# Predicted effects of point mutations in an antibody Fv against an HPr family phosphocarrier protein

The target is the HPr family phosphocarrier protein from Candidatus Poseidoniia; the sequence shown may be one domain of it.

Target sequence: MAVENLVTVTNPVGLHARPVAQIVELARSLEVVITINKGETVGHGHSTLSMLAMGVVTGDEVVVRATGKDAEIAVQEVLAVLTSREPS

Starting antibody, heavy and light variable domains: VH: EVQLVESGGGLVQPGGSLRLSCVASGFTFRKYNMNWVRQAPGKGLEWLSYIGLIPSIKYYADSVKGRFTISRDNAKNSMYLQMNSLRAEDTAVYYCVRMDILFSSSGVPFALVSWGQGTLVTVSS VL: DIVMTQSPLSLPVTPGEPASISCRSSQSLLQGKFSFLDWYLQKPGQSPQLLIYLASNRDSGVPDRFSGSGSGTDFTLKISRVEAEDVGVYYCMQALPPYTFGQGTRLEIK

Here is the predicted structure of the unmutated complex.
């Protein structure tokens, strides 16, 4: 199963260390492969470094993609992390 | 069949504390995010808190932030709401609510579909 | 928090006539192609039930006399012909965490 959603990042810290850690932990706890795209730049949900290197900030638009058994809930949880106005 | 059973409501004085519990059955609890919603007598719905699939994903309404703490124990199929510094305006029926997946092929909508029966909390001197 | 404002708050209706409920958000609910706005009905003595999700999609089993429209900040729920079973309180809710309900619109038979 493959799922994707376009997301405007409203998290006040963007895709910084804490949101990235949440997404990595989520990817490891579910049967899923997660990617985040900002244009041609790709962050992999299992890789802290790849996601931090994207340079995603508040206001950016990204595409969240997931494949696997848990793809739907994974995209929902990542959307919550990226759109929350409070970074925890 | 999905079942959500709240407990722990009761009468408490202002400034007091209560802990609400929600026991889930009929689904794989650890794979669902969970919510608390309350409704004061004769009033509208107020969403209070959300807990995700991992402990670090939690959100709170401004009205309860700093006073209420959501948690879950997946081994016990249970979710909790620790309520501290209670006020008269916290008097309400408290519902445990599961976010359901609505469709699988074109976006990821979730909604508050599965509701418990509610547990009454009365904060009065 | 995003503030959701409903109007009217009280809606007396004659059976068979149309009804319309407005919901406005203090911030845009648009994420990509979707506006994250849901509608719920709480019938007397019952838990709330989902009617509409993502502004315009009826949940399974919801009669087609219910329709949702709008995008961004302004949304409408319409009932083409009100039936006695439609009595209750209608809530809109924005579905971008932290979530927020509107105040509710009580629909009654007059």
């Amino acid at each position: 199963m493959a799922v994707e959603n376009l997301v405007t990042v409203t998290n006040p810290v963007g895709l910084h260390a804490r949101p990235v850690a949440q997404i990595v932990e989520l990817a490891r706890s579910l049967e899923v492969v997660i990617t985040i795209n900002k244009g041609e730049t790709v962050g992999h949900g299992h890789s802290t470094l790849s996601m931090l290197a994207m340079g995603v900030v508040t206001g950016d638009e990204v595409v969240v993609r997931a494949t696997g058994k848990d793809a739907e809930i994974a995209v929902q949880e990542v959307l919550a992390v990226l759109t929350s106005r409070e970074p925890s | 069949e999905v079942q959500l059973v709240e407990s722990g409501g009761g009468l408490v004085q202002p400034g007091g504390s209560l802990r609400l519990s929600c026991v889930a059955s009929g689904f794989t609890f650890r794979k669902y995010n969970m919510n608390w919603v309350r409704q004061a007598p004769g009033k509208g719905l107020e969403w209070l808190s959300y807990i995700g699939l991992i402990p670090s994903i939690k959100y709170y309404a401004d009205s309860v932030k700093g006073r209420f703490t959501i948690s879950r124990d997946n081994a016990k199929n249970s979710m909790y709401l620790q309520m501290n510094s209670l006020r008269a305006e916290d008097t309400a029926v408290y519902y445990c609510v599961r976010m359901d997946i609505l469709f699988s092929s074109s976006g990821v909508p979730f909604a508050l579909v599965s509701w418990g029966q509610g547990t009454l909390v009365t904060v009065s001197s | 928090d995003i503030v959701m404002t409903q109007s009217p708050l009280s809606l007396p209706v004659t059976p068979g006539e149309p009804a319309s409920i407005s919901c406005r958000s203090s911030q845009s609910l648009l994420q990509g192609k979707f506006s994250f706005l849901d509608w719920y009905l709480q019938k007397p003595g019952q838990s709330p039930q989902l009617l509409i999700y993502l502004a315009s999609n009826r949940d399974s089993g919801v009669p087609d006399r219910f329709s949702g429209s709008g995008s961004g900040t302004d949304f409408t729920l319409k009932i083409s012909r009100v039936e006695a079973e439609d009595v209750g309180v209608y809530y809109c809710m924005q579905a971008l965490p932290p979530y927020t309900f509107g105040q509710g619109t009580r629909l009654e038979i007059k």

Residues are numbered sequentially along each chain shown. All structures and binding outcomes below are computed, not measured, and experiments could give different results.

## Light p.Ala95Ile

This mutation enlarges a small hydrophobic residue in the third light-chain CDR. It is predicted to be beneficial relative to the starting antibody, and the mutant becomes the running best. Neither light Ala95 nor its isoleucine replacement makes a steady contact with the target. The changes appear on the heavy chain instead: the backbones of heavy Ser56 and heavy Lys58 gain hydrogen bonds to target Ser88, and heavy Tyr59 packs against the same residue. Any benefit from the larger side chain is therefore probably indirect, and the contacts do not show how it arises.

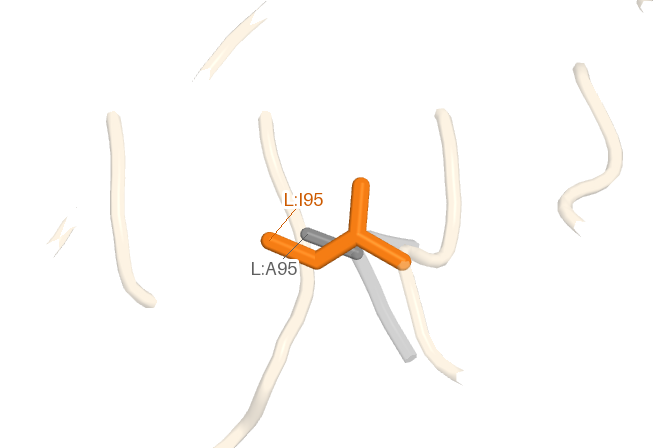
Close-up of light p.Ala95Ile, with the old side chain in gray and the new one in orange; no target residue, which would be blue, is close enough to be drawn. The close-ups each come from a single predicted structure, whose polar contacts are dashed; a bond that most other predictions lack is treated as absent in the text.

## Heavy p.Ser56Thr

Here a small hydroxyl-bearing residue in the second heavy-chain CDR gains a methyl group. The mutation is predicted to be neutral, so the running best is unchanged. Heavy Ser56 uses its backbone to hydrogen-bond with target Gln22 and Ser88, and threonine keeps both bonds. Elsewhere, heavy Lys31 additionally packs on target Ile73. The flat outcome is plausibly explained by how little changes: the side chain stays small and polar, and the listed bonds come from the backbone.

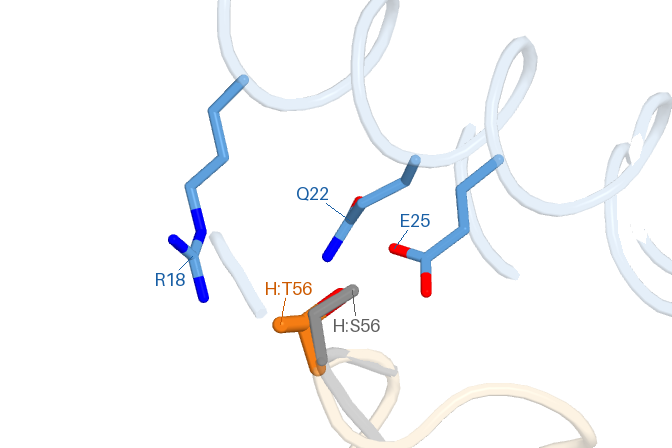
Close-up of heavy p.Ser56Thr, with target Arg18, Gln22 and Glu25.

## Light p.Pro97Asp

Light Pro97, in the third light-chain CDR, is replaced by a negatively charged residue. The mutant is a far poorer predicted binder than the running best and is not carried forward. In the running best, the proline packs on target Ala80 and Ser84, at the end of a helix and the start of the following loop, and its backbone hydrogen-bonds with the backbone of target Arg85. With aspartate, the model no longer settles on a reliable placement of the antibody, so no replacement contacts can be read. A likely factor is the loss of a compact nonpolar surface against Ala80.

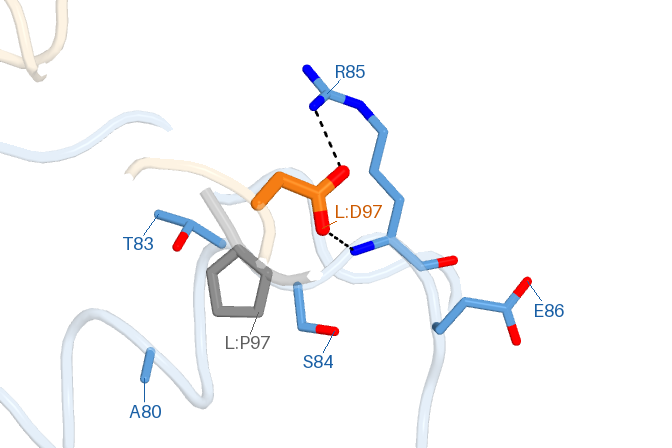
Close-up of light p.Pro97Asp, with target Ala80, Thr83, Ser84, Arg85 and Glu86.

## Heavy p.Val108Ile

This mutation adds one methylene group to a hydrophobic residue in the third heavy-chain CDR. It is predicted to make no real difference, and the running best stands. Both valine and isoleucine pack on target Val3 and Val75. The backbone hydrogen bond from heavy Val108 to target Asn5 is absent in the mutant, yet the predicted ranking hardly moves. The two side chains are similar in character, which probably accounts for the preserved packing and the near-even result.

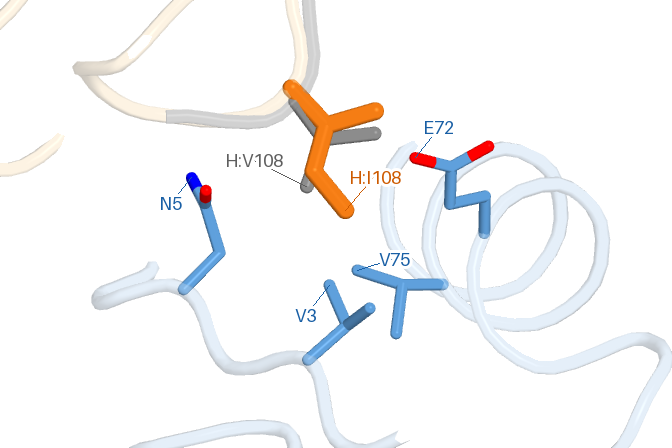
Close-up of heavy p.Val108Ile, with target Val3, Asn5, Glu72 and Val75.

## Heavy p.Leu53Pro

In the second heavy-chain CDR, a flexible hydrophobic side chain gives way to a compact, rigid one. The mutation is predicted to be beneficial, and the mutant, which retains light Ile95, becomes the running best. Heavy Leu53 packs on target Leu26, Leu30, Ile73 and Glu77, and its backbone hydrogen-bonds to Glu77. Heavy Pro53 keeps only the packing on Ile73 and Glu77. Hydrogen bonds from heavy Asn33 to target Gln76 and from heavy Tyr50 to Glu77 also disappear, while the backbone of light Pro97 gains one to Ser84. Contact counting would not anticipate this improvement; proline's rigidity may help hold the loop in a suitable shape, but the contacts cannot confirm that.

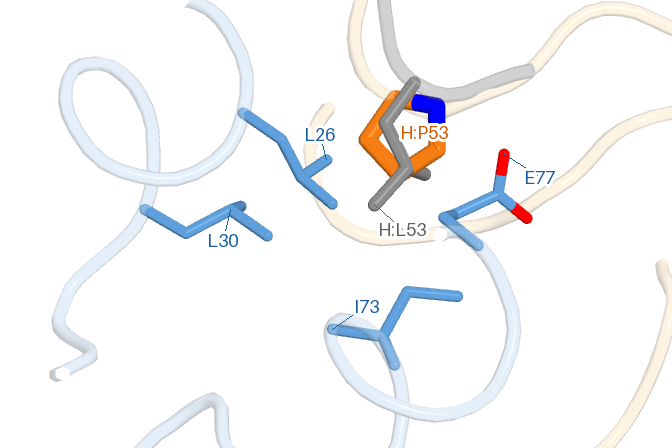
Close-up of heavy p.Leu53Pro, with target Leu26, Leu30, Ile73 and Glu77.

## Light p.Pro97Asn

Light Pro97 is mutated again, this time to a polar but uncharged residue. The mutation is predicted to be strongly deleterious, and the running best keeps its proline. Before the change, light Pro97 packs on target Ala80 and its backbone hydrogen-bonds to Ser84. The asparagine mutant, like the aspartate one, yields no dependable placement on the target. Because asparagine carries no charge, electrostatic repulsion alone cannot explain both results. The shared feature is a polar side chain in place of nonpolar proline, which is probably a poor match for Ala80.

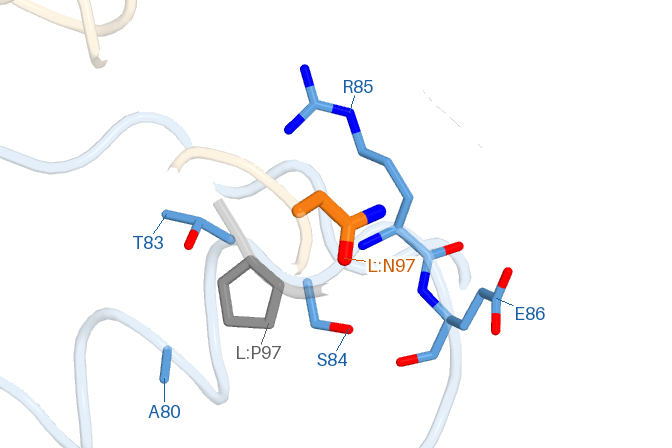
Close-up of light p.Pro97Asn, with the mutant laid onto the earlier design's pose and target Ala80, Thr83, Ser84, Arg85 and Glu86 drawn.

## Light p.Phe36Glu

A large aromatic residue in the first light-chain CDR is exchanged for an acidic one. The mutant is a poorer predicted binder, and the running best is retained. Light Phe36 packs on target Leu79, a helical hydrophobic residue, whereas light Glu36 makes no steady contact. Heavy Tyr50 gains a hydrogen bond to target Glu77 and packs on Glu77 and Ala80, but the backbone hydrogen bond from light Pro97 to Ser84 is lost. The likely cost is the missing hydrophobic contact with Leu79, which a charged side chain is ill suited to replace.

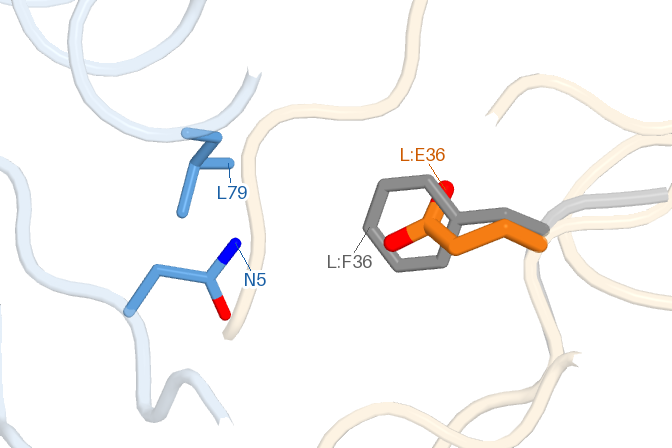
Close-up of light p.Phe36Glu, with target Asn5 and Leu79.

## Light p.Phe36Pro

The same phenylalanine is now replaced by a smaller residue that is nonpolar but not aromatic. This mutation, too, is predicted to be deleterious and is set aside. The packing of light Phe36 on target Leu79 again vanishes, with no steady contact from light Pro36. Heavy Tyr50 gains hydrogen bonding and packing with Glu77, and the backbone of heavy Ser56 gains a hydrogen bond to Arg18. In exchange, the salt bridge between heavy Lys31 and target Glu31 is lost, as is the packing of heavy Ile54 on Gln22. Since proline is uncharged, the common thread with glutamate is the loss of a large aromatic side chain that reaches Leu79.

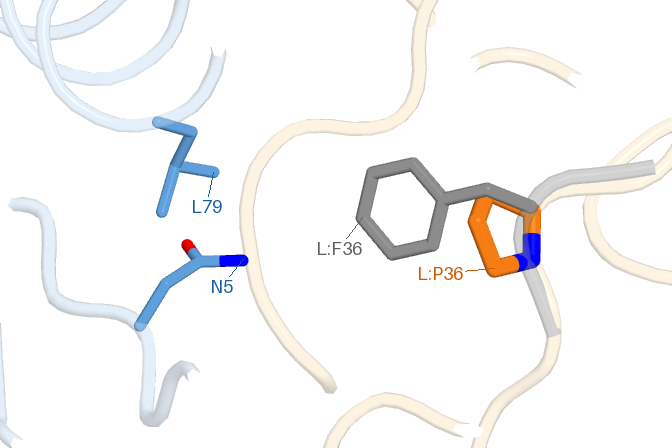
Close-up of light p.Phe36Pro, with target Asn5 and Leu79.

## Heavy p.Tyr59Thr

In the second heavy-chain CDR, a large aromatic residue is cut down to a small polar one. The mutant is predicted to bind less well than the running best, which remains in place. The side chain of heavy Tyr59 hydrogen-bonds to the backbone of target Ala80 and packs on Ala80, Ser84 and Ser88. Heavy Thr59 only grazes Ser84 and Glu86. Contacts made by heavy Pro53, light Gln31 and light Pro97 with Ile73, Thr83 and Ser84, respectively, are also lost. Threonine keeps a hydroxyl group, so the shortfall is probably one of size and reach.

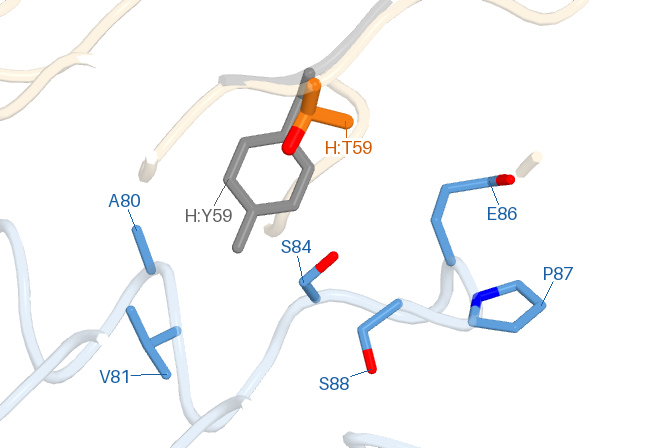
Close-up of heavy p.Tyr59Thr, with target Ala80, Val81, Ser84, Glu86, Pro87 and Ser88.

## Heavy p.Pro53Glu

The proline now present at heavy position 53 is replaced by a longer, negatively charged residue. The mutation is predicted to be deleterious, and heavy Pro53 stays. The proline packs on target Ile73 and Glu77. Heavy Glu53 instead hydrogen-bonds to Ser29, packs on Leu30 and forms a backbone hydrogen bond to Glu77. Two further hydrogen bonds appear, from heavy Asn33 to Gln76 and from the backbone of heavy Val108 to Asn5, while the heavy Lys31 salt bridge with Glu31 and the light Pro97 backbone bond to Ser84 are lost. More polar contacts do not bring a better prediction here; a negative charge close to acidic Glu77 may be part of the reason.

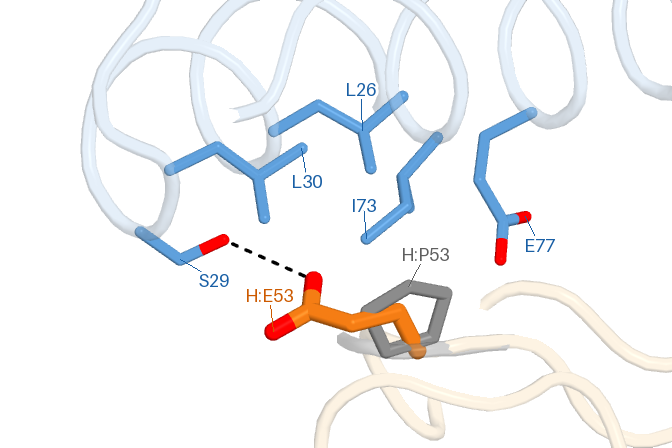
Close-up of heavy p.Pro53Glu, with target Leu26, Ser29, Leu30, Ile73 and Glu77.

## Heavy p.Asn33Leu/p.Phe110Met

Two heavy-chain mutations are made together: a polar residue in the first CDR becomes hydrophobic, and an aromatic residue in the third becomes a flexible, nonaromatic one. The double mutant is a far poorer predicted binder, so neither change is kept. Heavy Asn33 hydrogen-bonds to target Glu77; heavy Leu33 packs on Ile73 and Glu77 instead. Position 110 packs on Gln76 before and after. Heavy Tyr50 gains a hydrogen bond to Glu77, but heavy Ile54 loses its packing on Gln22. Replacing a polar partner of charged Glu77 with leucine could be harmful, although the pair was never separated and the blame cannot be assigned.

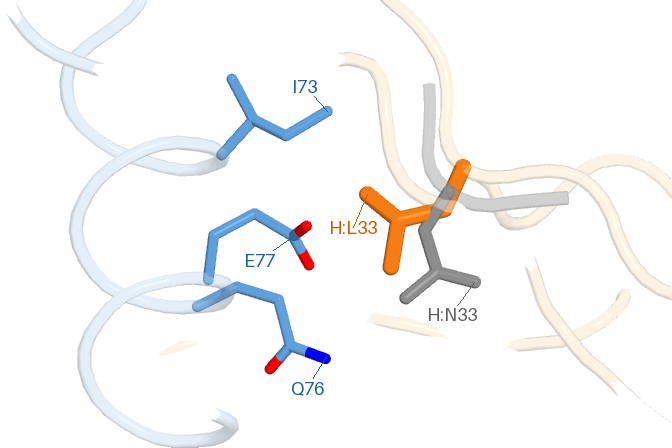
Close-up of heavy p.Asn33Leu from the double mutant, with target Ile73, Gln76 and Glu77.

## Heavy p.Leu112Lys/light p.Phe34His

This pair puts a positive charge in the third heavy-chain CDR and swaps one aromatic ring for a more polar one in the first light-chain CDR. Together the mutations are predicted to be strongly beneficial, and the double mutant becomes the running best. Neither new residue touches the target steadily; beforehand, heavy Leu112 did not either, and light Phe34 only brushed Asn5. Elsewhere, heavy Lys31 and heavy Tyr32 pack on Ile73, and heavy Tyr50 hydrogen-bonds to Glu77. Heavy Pro53 loses its contact with Ile73, and heavy Lys58 loses its backbone bond to Ser88. These shifts do not account for so large a gain, and the contribution of each mutation is unknown.

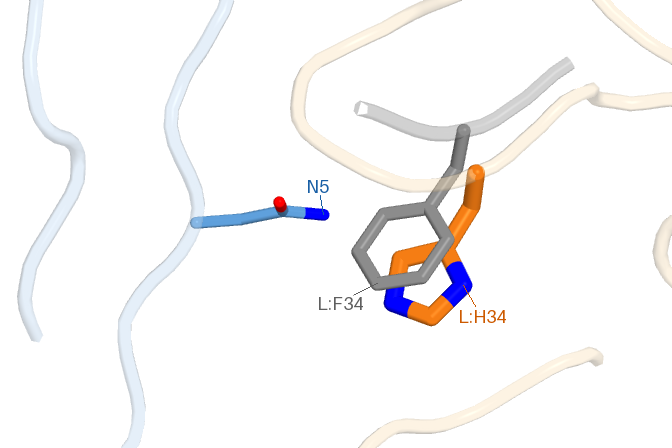
Close-up of light p.Phe34His from the double mutant, with target Asn5.

## Heavy p.Pro55Tyr

A compact residue in the second heavy-chain CDR is replaced by a large aromatic one. The mutation is predicted to be neutral, leaving the running best as it was. Heavy Pro55 lies at the margin of the interface, with only marginal contact to target Glu25, and heavy Tyr55 does no more. The added bulk apparently finds no useful surface, which fits the unchanged ranking.

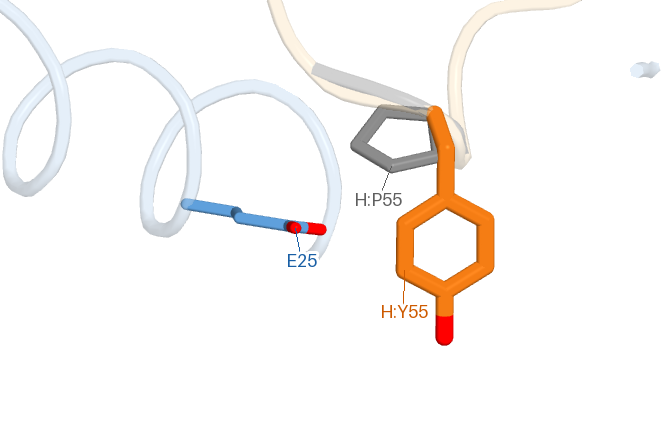
Close-up of heavy p.Pro55Tyr, with target Glu25.

## Heavy p.Ser104Arg

This mutation introduces a long, positively charged side chain into the third heavy-chain CDR. The mutant is predicted to perform about as well as the running best, which is not replaced. Heavy Ser104 has only faint contact with target Val3 and Glu72, whereas heavy Arg104 forms a salt bridge with Glu72. The opposite charges match, but the new bond brings no predicted gain. A cost elsewhere may offset it, though the contacts reveal none.

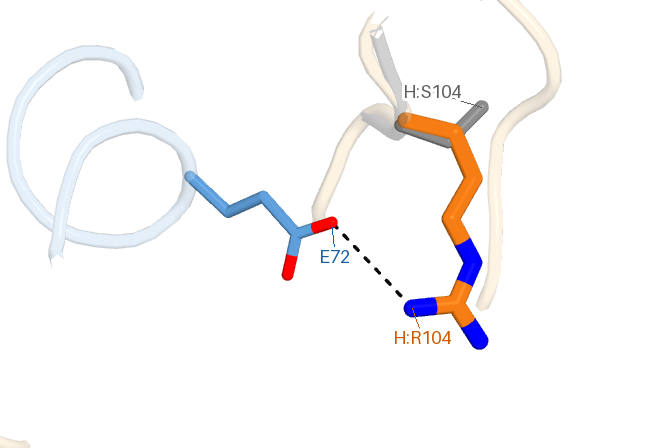
Close-up of heavy p.Ser104Arg, with target Glu72.

## Heavy p.Ile57Leu

One hydrophobic residue in the second heavy-chain CDR is exchanged for another of equal size but different branching. The mutation is predicted to be neutral and is not adopted. Heavy Ile57 packs on target Gln22 and Val81; heavy Leu57 keeps both contacts and adds Leu26. The similar size and polarity of the two residues plausibly explain the even result.

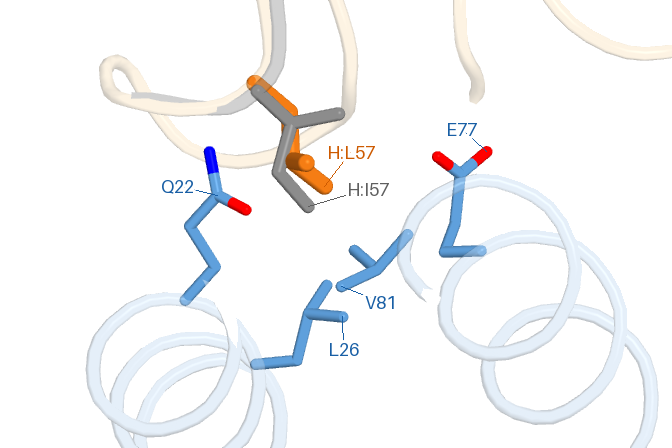
Close-up of heavy p.Ile57Leu, with target Gln22, Leu26, Glu77 and Val81.

## The best predicted design

The overall best combines light p.Ala95Ile, heavy p.Leu53Pro, heavy p.Leu112Lys and light p.Phe34His. It is a far better predicted binder than the starting antibody.

Final antibody, heavy and light variable domains: VH: EVQLVESGGGLVQPGGSLRLSCVASGFTFRKYNMNWVRQAPGKGLEWLSYIGPIPSIKYYADSVKGRFTISRDNAKNSMYLQMNSLRAEDTAVYYCVRMDILFSSSGVPFAKVSWGQGTLVTVSS VL: DIVMTQSPLSLPVTPGEPASISCRSSQSLLQGKHSFLDWYLQKPGQSPQLLIYLASNRDSGVPDRFSGSGSGTDFTLKISRVEAEDVGVYYCMQILPPYTFGQGTRLEIK

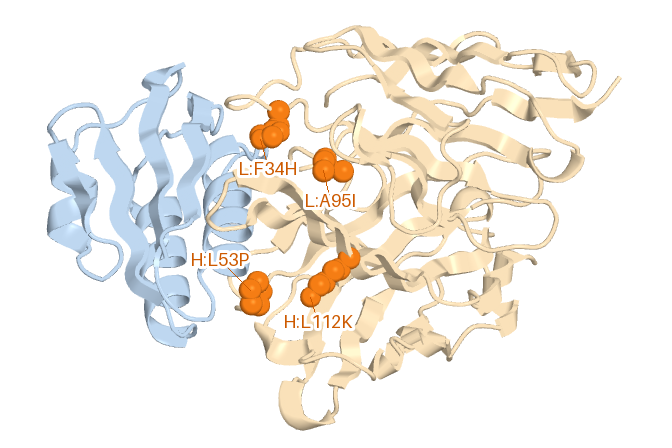
The whole final complex, with the target in pale blue, the binder in pale orange and the side chains that differ from the start as orange spheres.

## What this target favors in a binder

The predictions favor nonpolar and aromatic side chains around the target's last helix. Light position 97 favors proline against Ala80 and Ser84; both polar replacements are strongly disfavored. Light position 36 favors phenylalanine against Leu79, and heavy position 59 favors tyrosine, which combines packing with a hydrogen bond to the backbone of Ala80.

Heavy position 53 favors proline over both leucine and glutamate, even though proline makes fewer contacts. Heavy positions 56 and 57 tolerate close relatives of serine and isoleucine, as heavy position 108 does for valine. Heavy positions 55 and 104 gain nothing from larger side chains, even when one forms a salt bridge.

Some lessons remain uncertain. Keeping heavy Asn33 and Phe110 looks prudent, but only their joint replacement was tested. Heavy Lys112 and light His34 are favored as a pair, and light Ile95 helps without touching the target, so residues behind the interface deserve attention.

The target's acidic residues suit basic partners: in the final model, heavy Lys31 pairs with Glu31 and Asp70, and heavy Lys65 with Glu86, although neither lysine was varied. Above all, a single new contact is a weak guide. The hydrogen bond from heavy Tyr50 to Glu77 appears in mutants predicted to be worse as well as in the best one.